The starting design was a 65-residue minibinder that sat with its second and third helices against strands and loops of a MORN repeat-containing protein from Paenibacillaceae. Every structure and binding outcome described here was computed, and none was measured.

Target sequence: MSMQNGLGTEYYPSGRVRYVGEFKDGIYHGTGKVYWETNGILMYEGELKDGDFNGHGTSYFSDGRLCHKGMFKDGRPSFQ

Starting binder sequence: MLSEEEAEKLMEELEEKIKSRGIPFEIKRRKDKSPIENLGDLAYDVAMEGYLPDEYEEIAKLIEQ

The two are predicted to dock like this:
């Protein structure tokens, strides 16, 4: 089976959108948007590498409040 | 800017809040990360699980000073 490359969408088992954005060999890469399953609210928008938040981006709590805007590494804020 | 000593104190306080409030979260520290990095990582991870978001906001401000 071919792996996703380029723009695509991945879904949670519930059928809700999990990710919309770029893939490399079936893994989140480039830029994209990740969503909370519970309410469909944006969790993260920005750069991704190897399936993790990596590069410039913005993350949000499940209630929609801003969590972090700036650099990310290995799925977490990078404070420099 | 947080010192390593301040970061360790904040880490201990955060760990105590996680335990005392019965939050179902496993606390881990990485030896290849500084005390400030471990603090920020724990605060972020716990907040993204839906617990203690105000603590993350406060800790992030202190780290970014």
């Amino acid at each position: 089976m071919s792996m996703q490359n380029g723009l695509g969408t991945e879904y949670y088992p519930s059928g809700r959108v999990r990710y919309v954005g770029e893939f490399k060999d079936g893994i989140y890469h480039g830029t994209g948007k990740v969503y909370w399953e519970t309410n469909g609210i944006l969790m993260y928008e920005g750069e991704l590498k190897d399936g993790d938040f990596n590069g410039h981006g913005t993350s949000y709590f499940s209630d929609g409040r801003l969590c972090h805007k700036g650099m990310f590494k290995d799925g977490r804020p990078s404070f420099q | 800017m947080l010192s390593e000593e301040e970061a360790e104190k904040l880490m201990e306080e955060l760990e105590e809040k996680i335990k005392s409030r019965g939050i179902p979260f496993e606390i881990k520290r990485r030896k290849d990360k500084s005390p400030i990095e471990n603090l920020g990582d724990l605060a972020y991870d716990v907040a993204m699980e839906g617990y203690l978001p105000d603590e993350y906001e406060e800790i992030a401000k202190l780290i970014e000073q």

On binder helix 2, Tyr44 hydrogen-bonded to target Ser59 and lay against Cys67, Arg76 and Pro77. Binder Asp41 and Asp45 also met target Arg76, the latter through a salt bridge, while the binder's loop residue Lys33 put a like charge nearby. Binder Ala47 touched target Phe61, and Met48 reached target Trp36 and Met43.

On helix 3, Pro53 rested on target Phe61 and Arg65, and Asp54 and Glu57 formed salt bridges with that arginine. Binder Tyr56 touched target Cys67 and hydrogen-bonded to His68, while Ala60, Ile63 and Glu64 gathered around target Phe79.

Trial 1, G40A/E57Y, was expected to enhance affinity and became the template, the design on which further edits were made. Ala40 reached target Phe79, where glycine had made no lasting contact. Tyr57 traded the salt bridge with target Arg65 for contact with Phe61 and a hydrogen bond to the Leu66 backbone. Binder Met48 also picked up target Phe61. The trial did not separate the two edits' contributions.

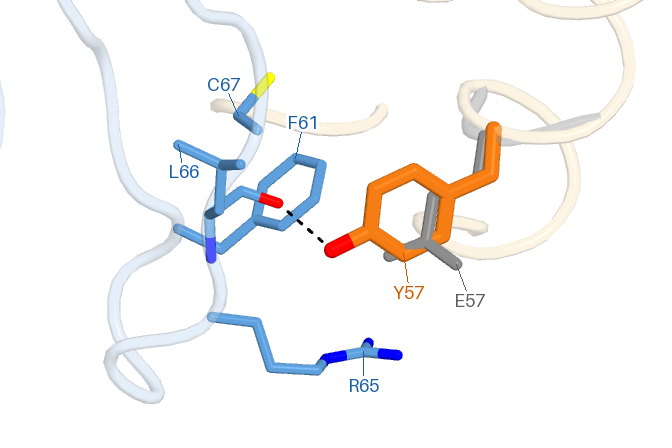
E57Y, with the old side chain gray, the new one orange, and target Phe61, Arg65, Leu66 and Cys67 blue. The close-ups each come from a single predicted structure, whose polar contacts are dashed; the text follows the consensus of the predictions, so the two can differ.

In trial 2, Y44F was expected to reduce affinity. The ring still lay against target Cys67, Arg76 and Pro77, but without a hydroxyl it could not hydrogen-bond to Ser59, which probably accounted for the loss.

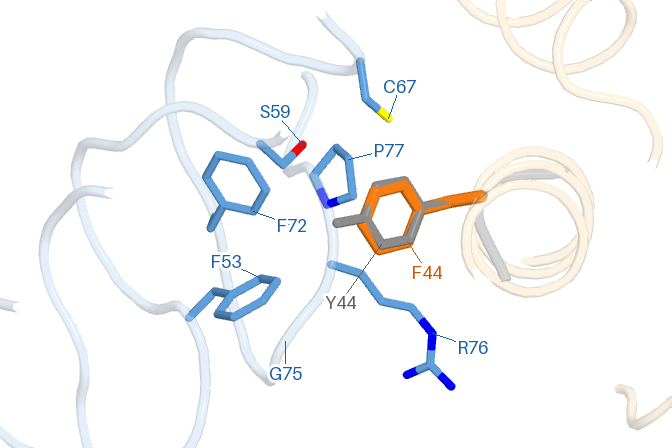
Y44F among target Ser59, Cys67, Arg76 and Pro77.

Trial 3 made M48L, which was expected to reduce affinity greatly. Methionine had touched target Trp36, Phe61 and Cys67, whereas the variant could not be placed reliably on the target. Leucine is also hydrophobic, so the site may have needed methionine's flexible, unbranched shape.

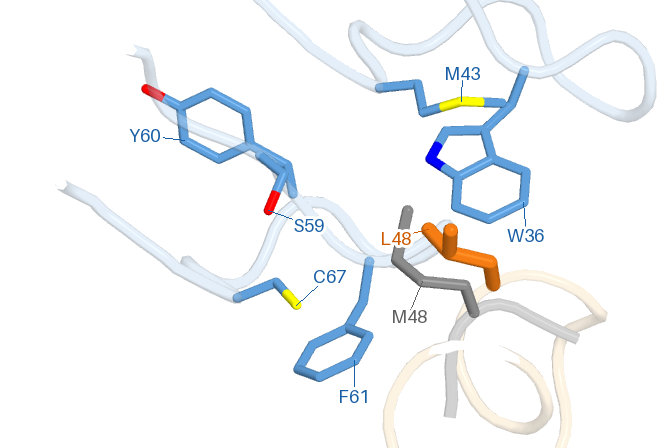
M48L near target Trp36, Met43, Phe61 and Cys67.

With M48E in trial 4, a large reduction in affinity was expected, and no dependable binding arrangement emerged. Glutamate would have brought a charge into methionine's largely nonpolar surroundings, where shedding its water was probably costly.

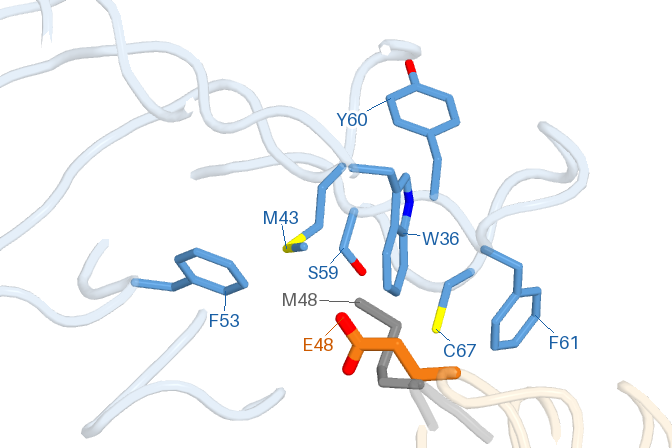
M48E laid onto the earlier design's pose, near target Trp36, Met43, Phe61 and Cys67.

Trial 5, Y44W, was expected to reduce affinity. Tryptophan additionally reached target Phe53 and Phe72 and hydrogen-bonded to the Gly75 backbone instead of Ser59, while binder Asp41 gained a salt bridge with target Arg76. However, binder Ala40, Asp45 and Met48 lost their packing against target Phe79, Arg76 and Phe61, respectively. The larger ring seemed to gain contacts at its neighbours' expense.

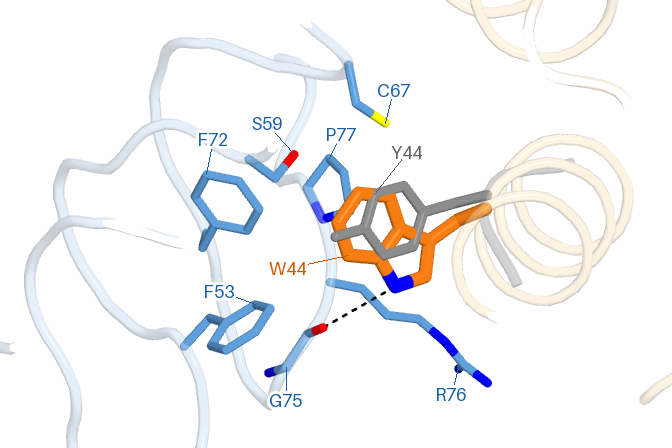
Y44W among target Phe53, Ser59, Phe72 and Gly75.

Trial 6 combined Y44I/D45W and was expected to reduce affinity sharply. The edits removed both the tyrosine bonded to target Ser59 and the carboxylate paired with Arg76, and the binder's placement became uncertain. Either loss could have been responsible.

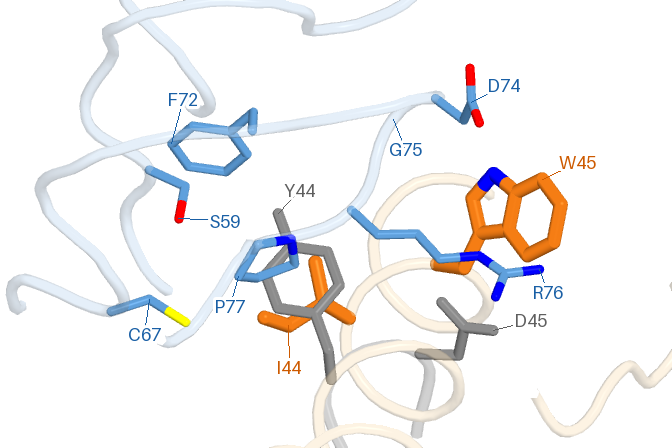
Y44I/D45W beside target Ser59, Cys67, Arg76 and Pro77.

D54E, in trial 7, was expected to enhance affinity and joined the template. Asp54 had only grazed target Arg65 in the preceding template, whereas Glu54 formed a salt bridge with it. The extra methylene probably brought the same charge within better reach.

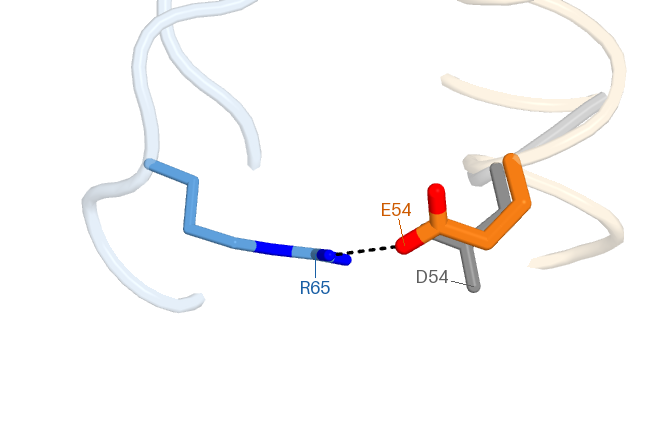
D54E beside target Arg65.

Trial 8 made the reversion Y57E, with an expected reduction in affinity. Glu57 still touched target Phe61 and regained the Arg65 salt bridge, but lost the hydrogen bond to the Leu66 backbone. Binder Glu54 lost its own bridge to that arginine, Pro53 its packing there, and Met48 its contact with target Phe61. The two glutamates may have competed for one partner.

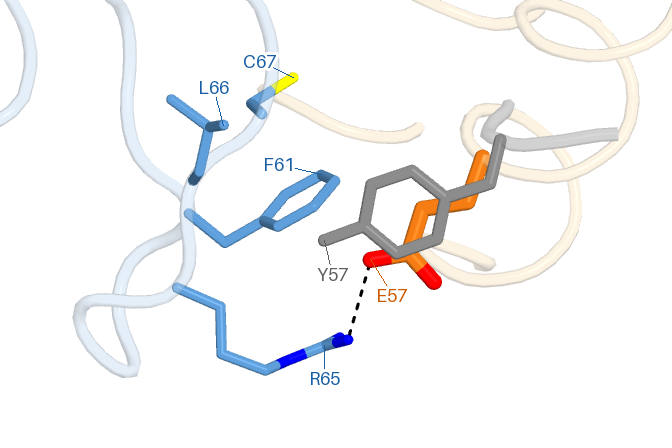
Y57E near target Phe61, Arg65 and Leu66.

In trial 9, I27F/Y57E was expected to reduce affinity. Binder loop position 27 had no persistent target contact with either side chain, and Glu57 again exchanged the bond to target Leu66 for a bridge to Arg65. Although binder Asp41 gained a bridge to target Arg76, Met48 came away from target Phe61 and Cys67, and Pro53 from target Arg65. Adding Phe27 did not rescue the reversion.

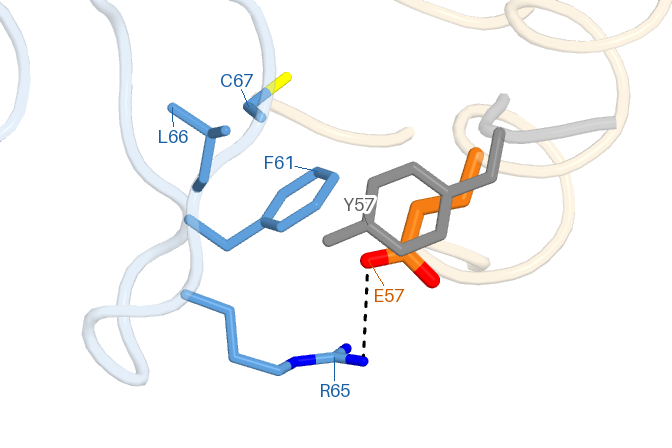
Y57E with target Phe61, Arg65, Leu66 and Cys67.

Trial 10 introduced D41S, and affinity was expected to be reduced. Aspartate had rested against target Arg76, which serine scarcely reached. Both the aspartate's size and its negative charge plausibly suited that arginine.

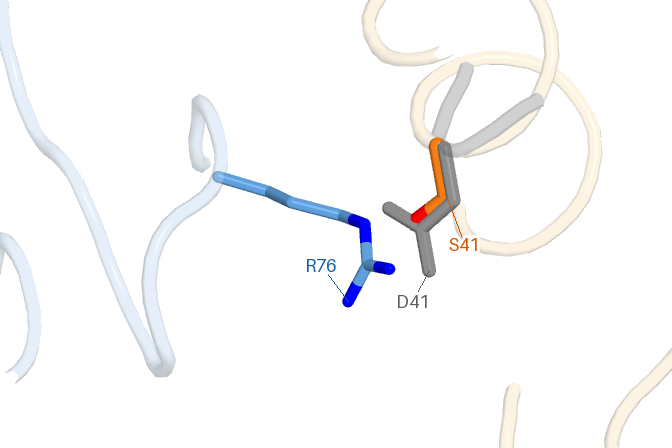
D41S beside target Arg76.

For D41Y/Y44M in trial 11, the expected reduction in affinity was large. The pair removed an acid next to target Arg76 and the aromatic side chain bonded to Ser59. No trustworthy model of the complex resulted, and the effect could not be divided between the edits.

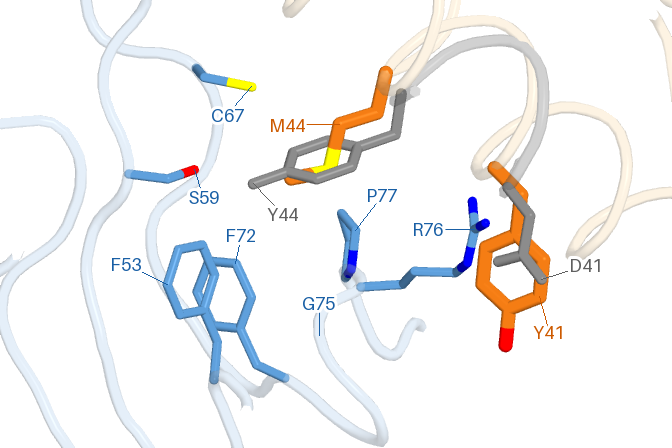
D41Y/Y44M near target Ser59, Cys67, Arg76 and Pro77.

Trial 12, D41L, was expected to reduce affinity severely, and it left the binder without a well-defined position. A branched hydrocarbon probably suited the charged end of target Arg76 even less than the small, polar serine had.

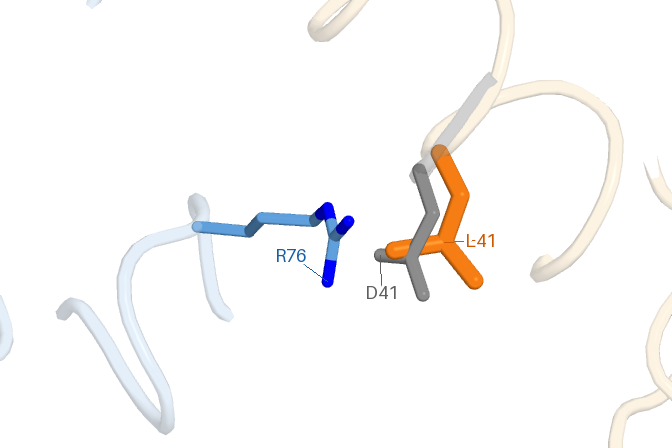
D41L beside target Arg76.

E37W/M48V, tested in trial 13, was expected to reduce affinity greatly. Position 37 on helix 2 made no stable target contact before or after. Val48 only brushed target Trp36 and Phe61, where methionine had engaged these along with Met43 and Cys67. Binder Tyr44 lost its bond to target Ser59, and around target Arg76, binder Asp45 lost its packing, Asp41 gained a salt bridge and Lys33 was no longer close. Valine's short reach was a plausible cause, though it was not tested alone.

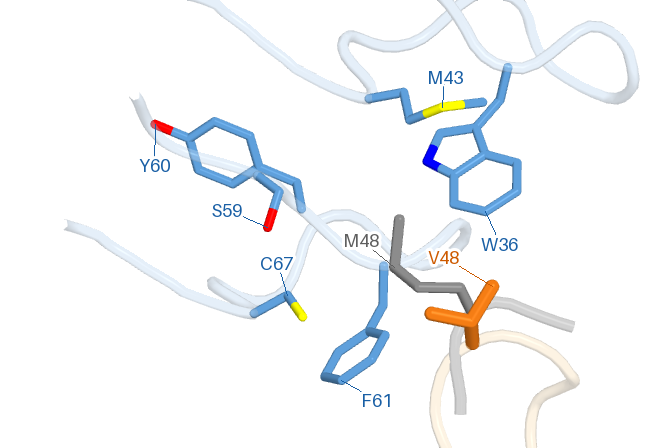
M48V near target Trp36, Met43, Phe61 and Cys67.

Trial 14 made P53Y, for which a large reduction in affinity was expected. Tyrosine kept proline's contacts with target Phe61 and Arg65, while binder Tyr56 gained contact with that phenylalanine and Asp41 a bridge to target Arg76. Yet on helix 2, Tyr44 lost its bond to target Ser59, and Ala40 and Asp45 their packing against target Phe79 and Arg76. The added bulk may have shifted how the whole binder sat.

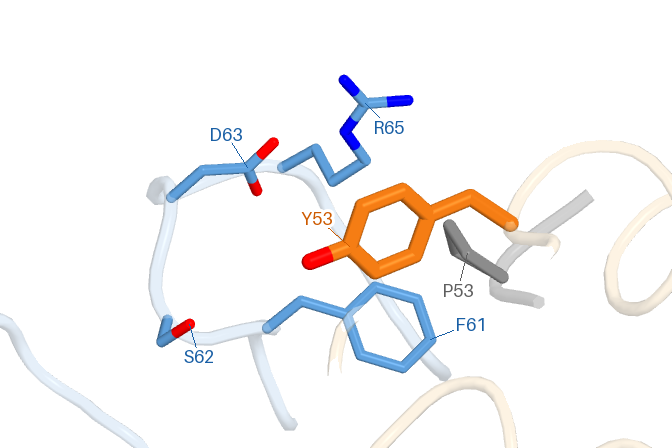
P53Y beside target Phe61, Ser62, Asp63 and Arg65.

In trial 15, A60S/I63V was expected to reduce affinity. Both positions still touched target Phe79, so the contacts alone did not explain the outcome. A more polar serine and a smaller valine may together have covered the ring less well.

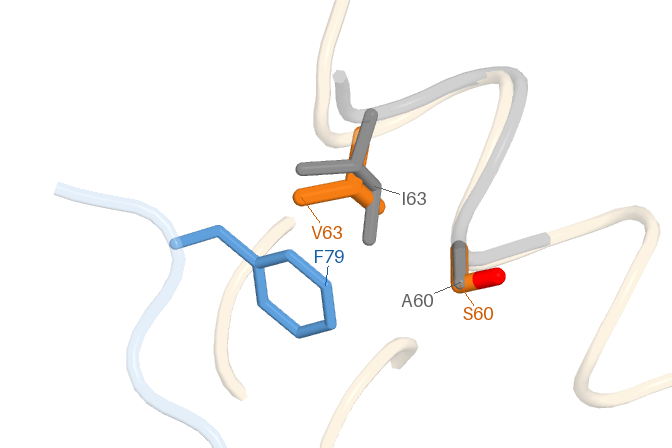
A60S/I63V around target Phe79.

Trial 16 repeated Y44W on the template carrying Glu54, and this time it was expected to reduce affinity greatly. Tryptophan again reached target Phe53 and Phe72 but hydrogen-bonded to neither Ser59 nor Gly75. Binder Asp45 and Met48 lost the same packing as in trial 5, and Tyr57 lost its bond to target Leu66, again suggesting an oversized ring.

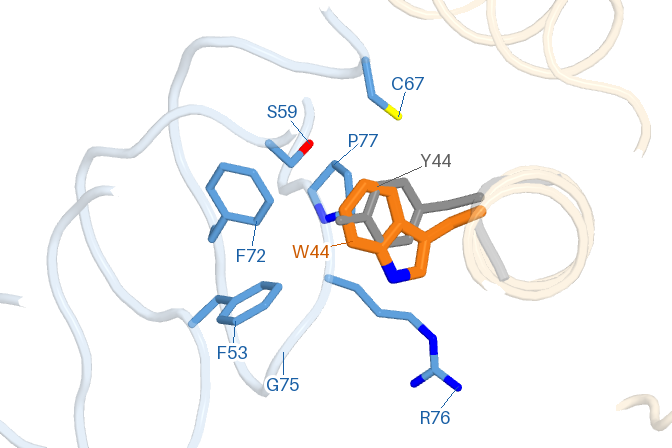
Y44W with target Phe53, Ser59, Cys67 and Phe72.

Y57Q, in trial 17, was expected to leave affinity about unchanged, and the template kept Tyr57. Glutamine gave up contact with target Phe61 but preserved the hydrogen bond to the Leu66 backbone. Glutamate had done the opposite and fared worse, suggesting that this bond mattered more than the ring.

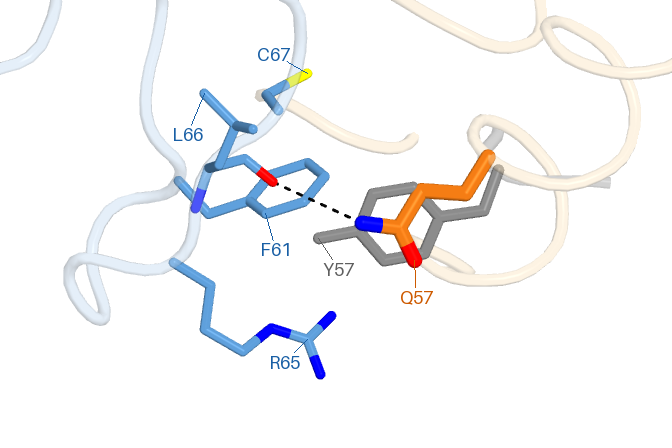
Y57Q near target Phe61, Arg65 and Leu66.

Trial 18, M1K, was expected to enhance affinity and was kept. Neither residue at the binder's N-terminus made sustained contact with the target, so the contacts offered no explanation.

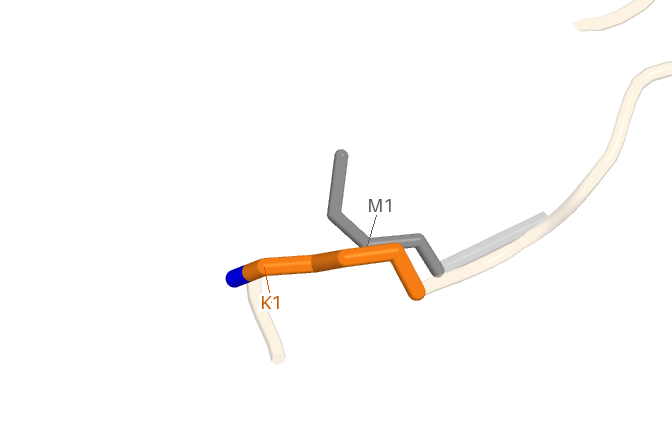
M1K, with no target residue close enough to be drawn.

The best design carried M1K/G40A/D54E/E57Y, which together were expected to enhance affinity greatly over the start, and its interface was predicted with confidence.

Final binder sequence: KLSEEEAEKLMEELEEKIKSRGIPFEIKRRKDKSPIENLADLAYDVAMEGYLPEEYYEIAKLIEQ

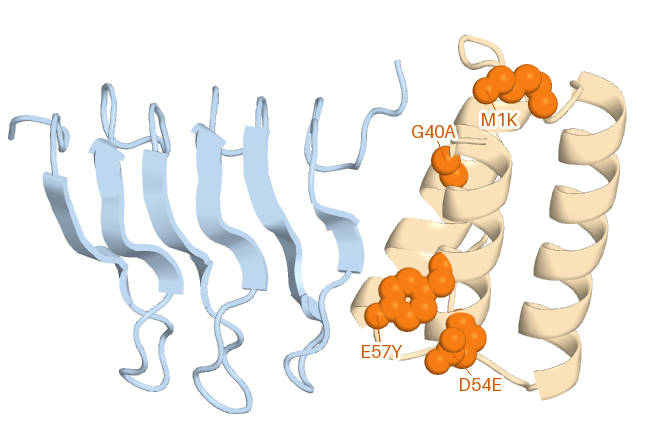
The whole final complex, with the target pale blue, the binder pale orange and the side chains changed by M1K/G40A/D54E/E57Y as orange spheres.

Overall, the predictions favored a binder anchored by Tyr44 and Met48 on helix 2: a ring with a hydroxyl for target Ser59, and a long, flexible, nonpolar chain for target Trp36, Phe61 and Cys67. They favored acids facing the target's arginines, with Asp41 and Asp45 at target Arg76 and the longer Glu54 at target Arg65, although Asp45 was never changed alone. Binder position 57 did best with a neutral side chain, tyrosine or glutamine, able to hydrogen-bond to the target's Leu66 backbone. Nonpolar Ala40, Ala60 and Ile63 lined target Phe79 in the best design, with their separate contributions untested. The predictions disfavored extra bulk at binder positions 44 and 53, branching or charge at 48, loss of the acid at 41, and a second glutamate at 57 alongside Glu54.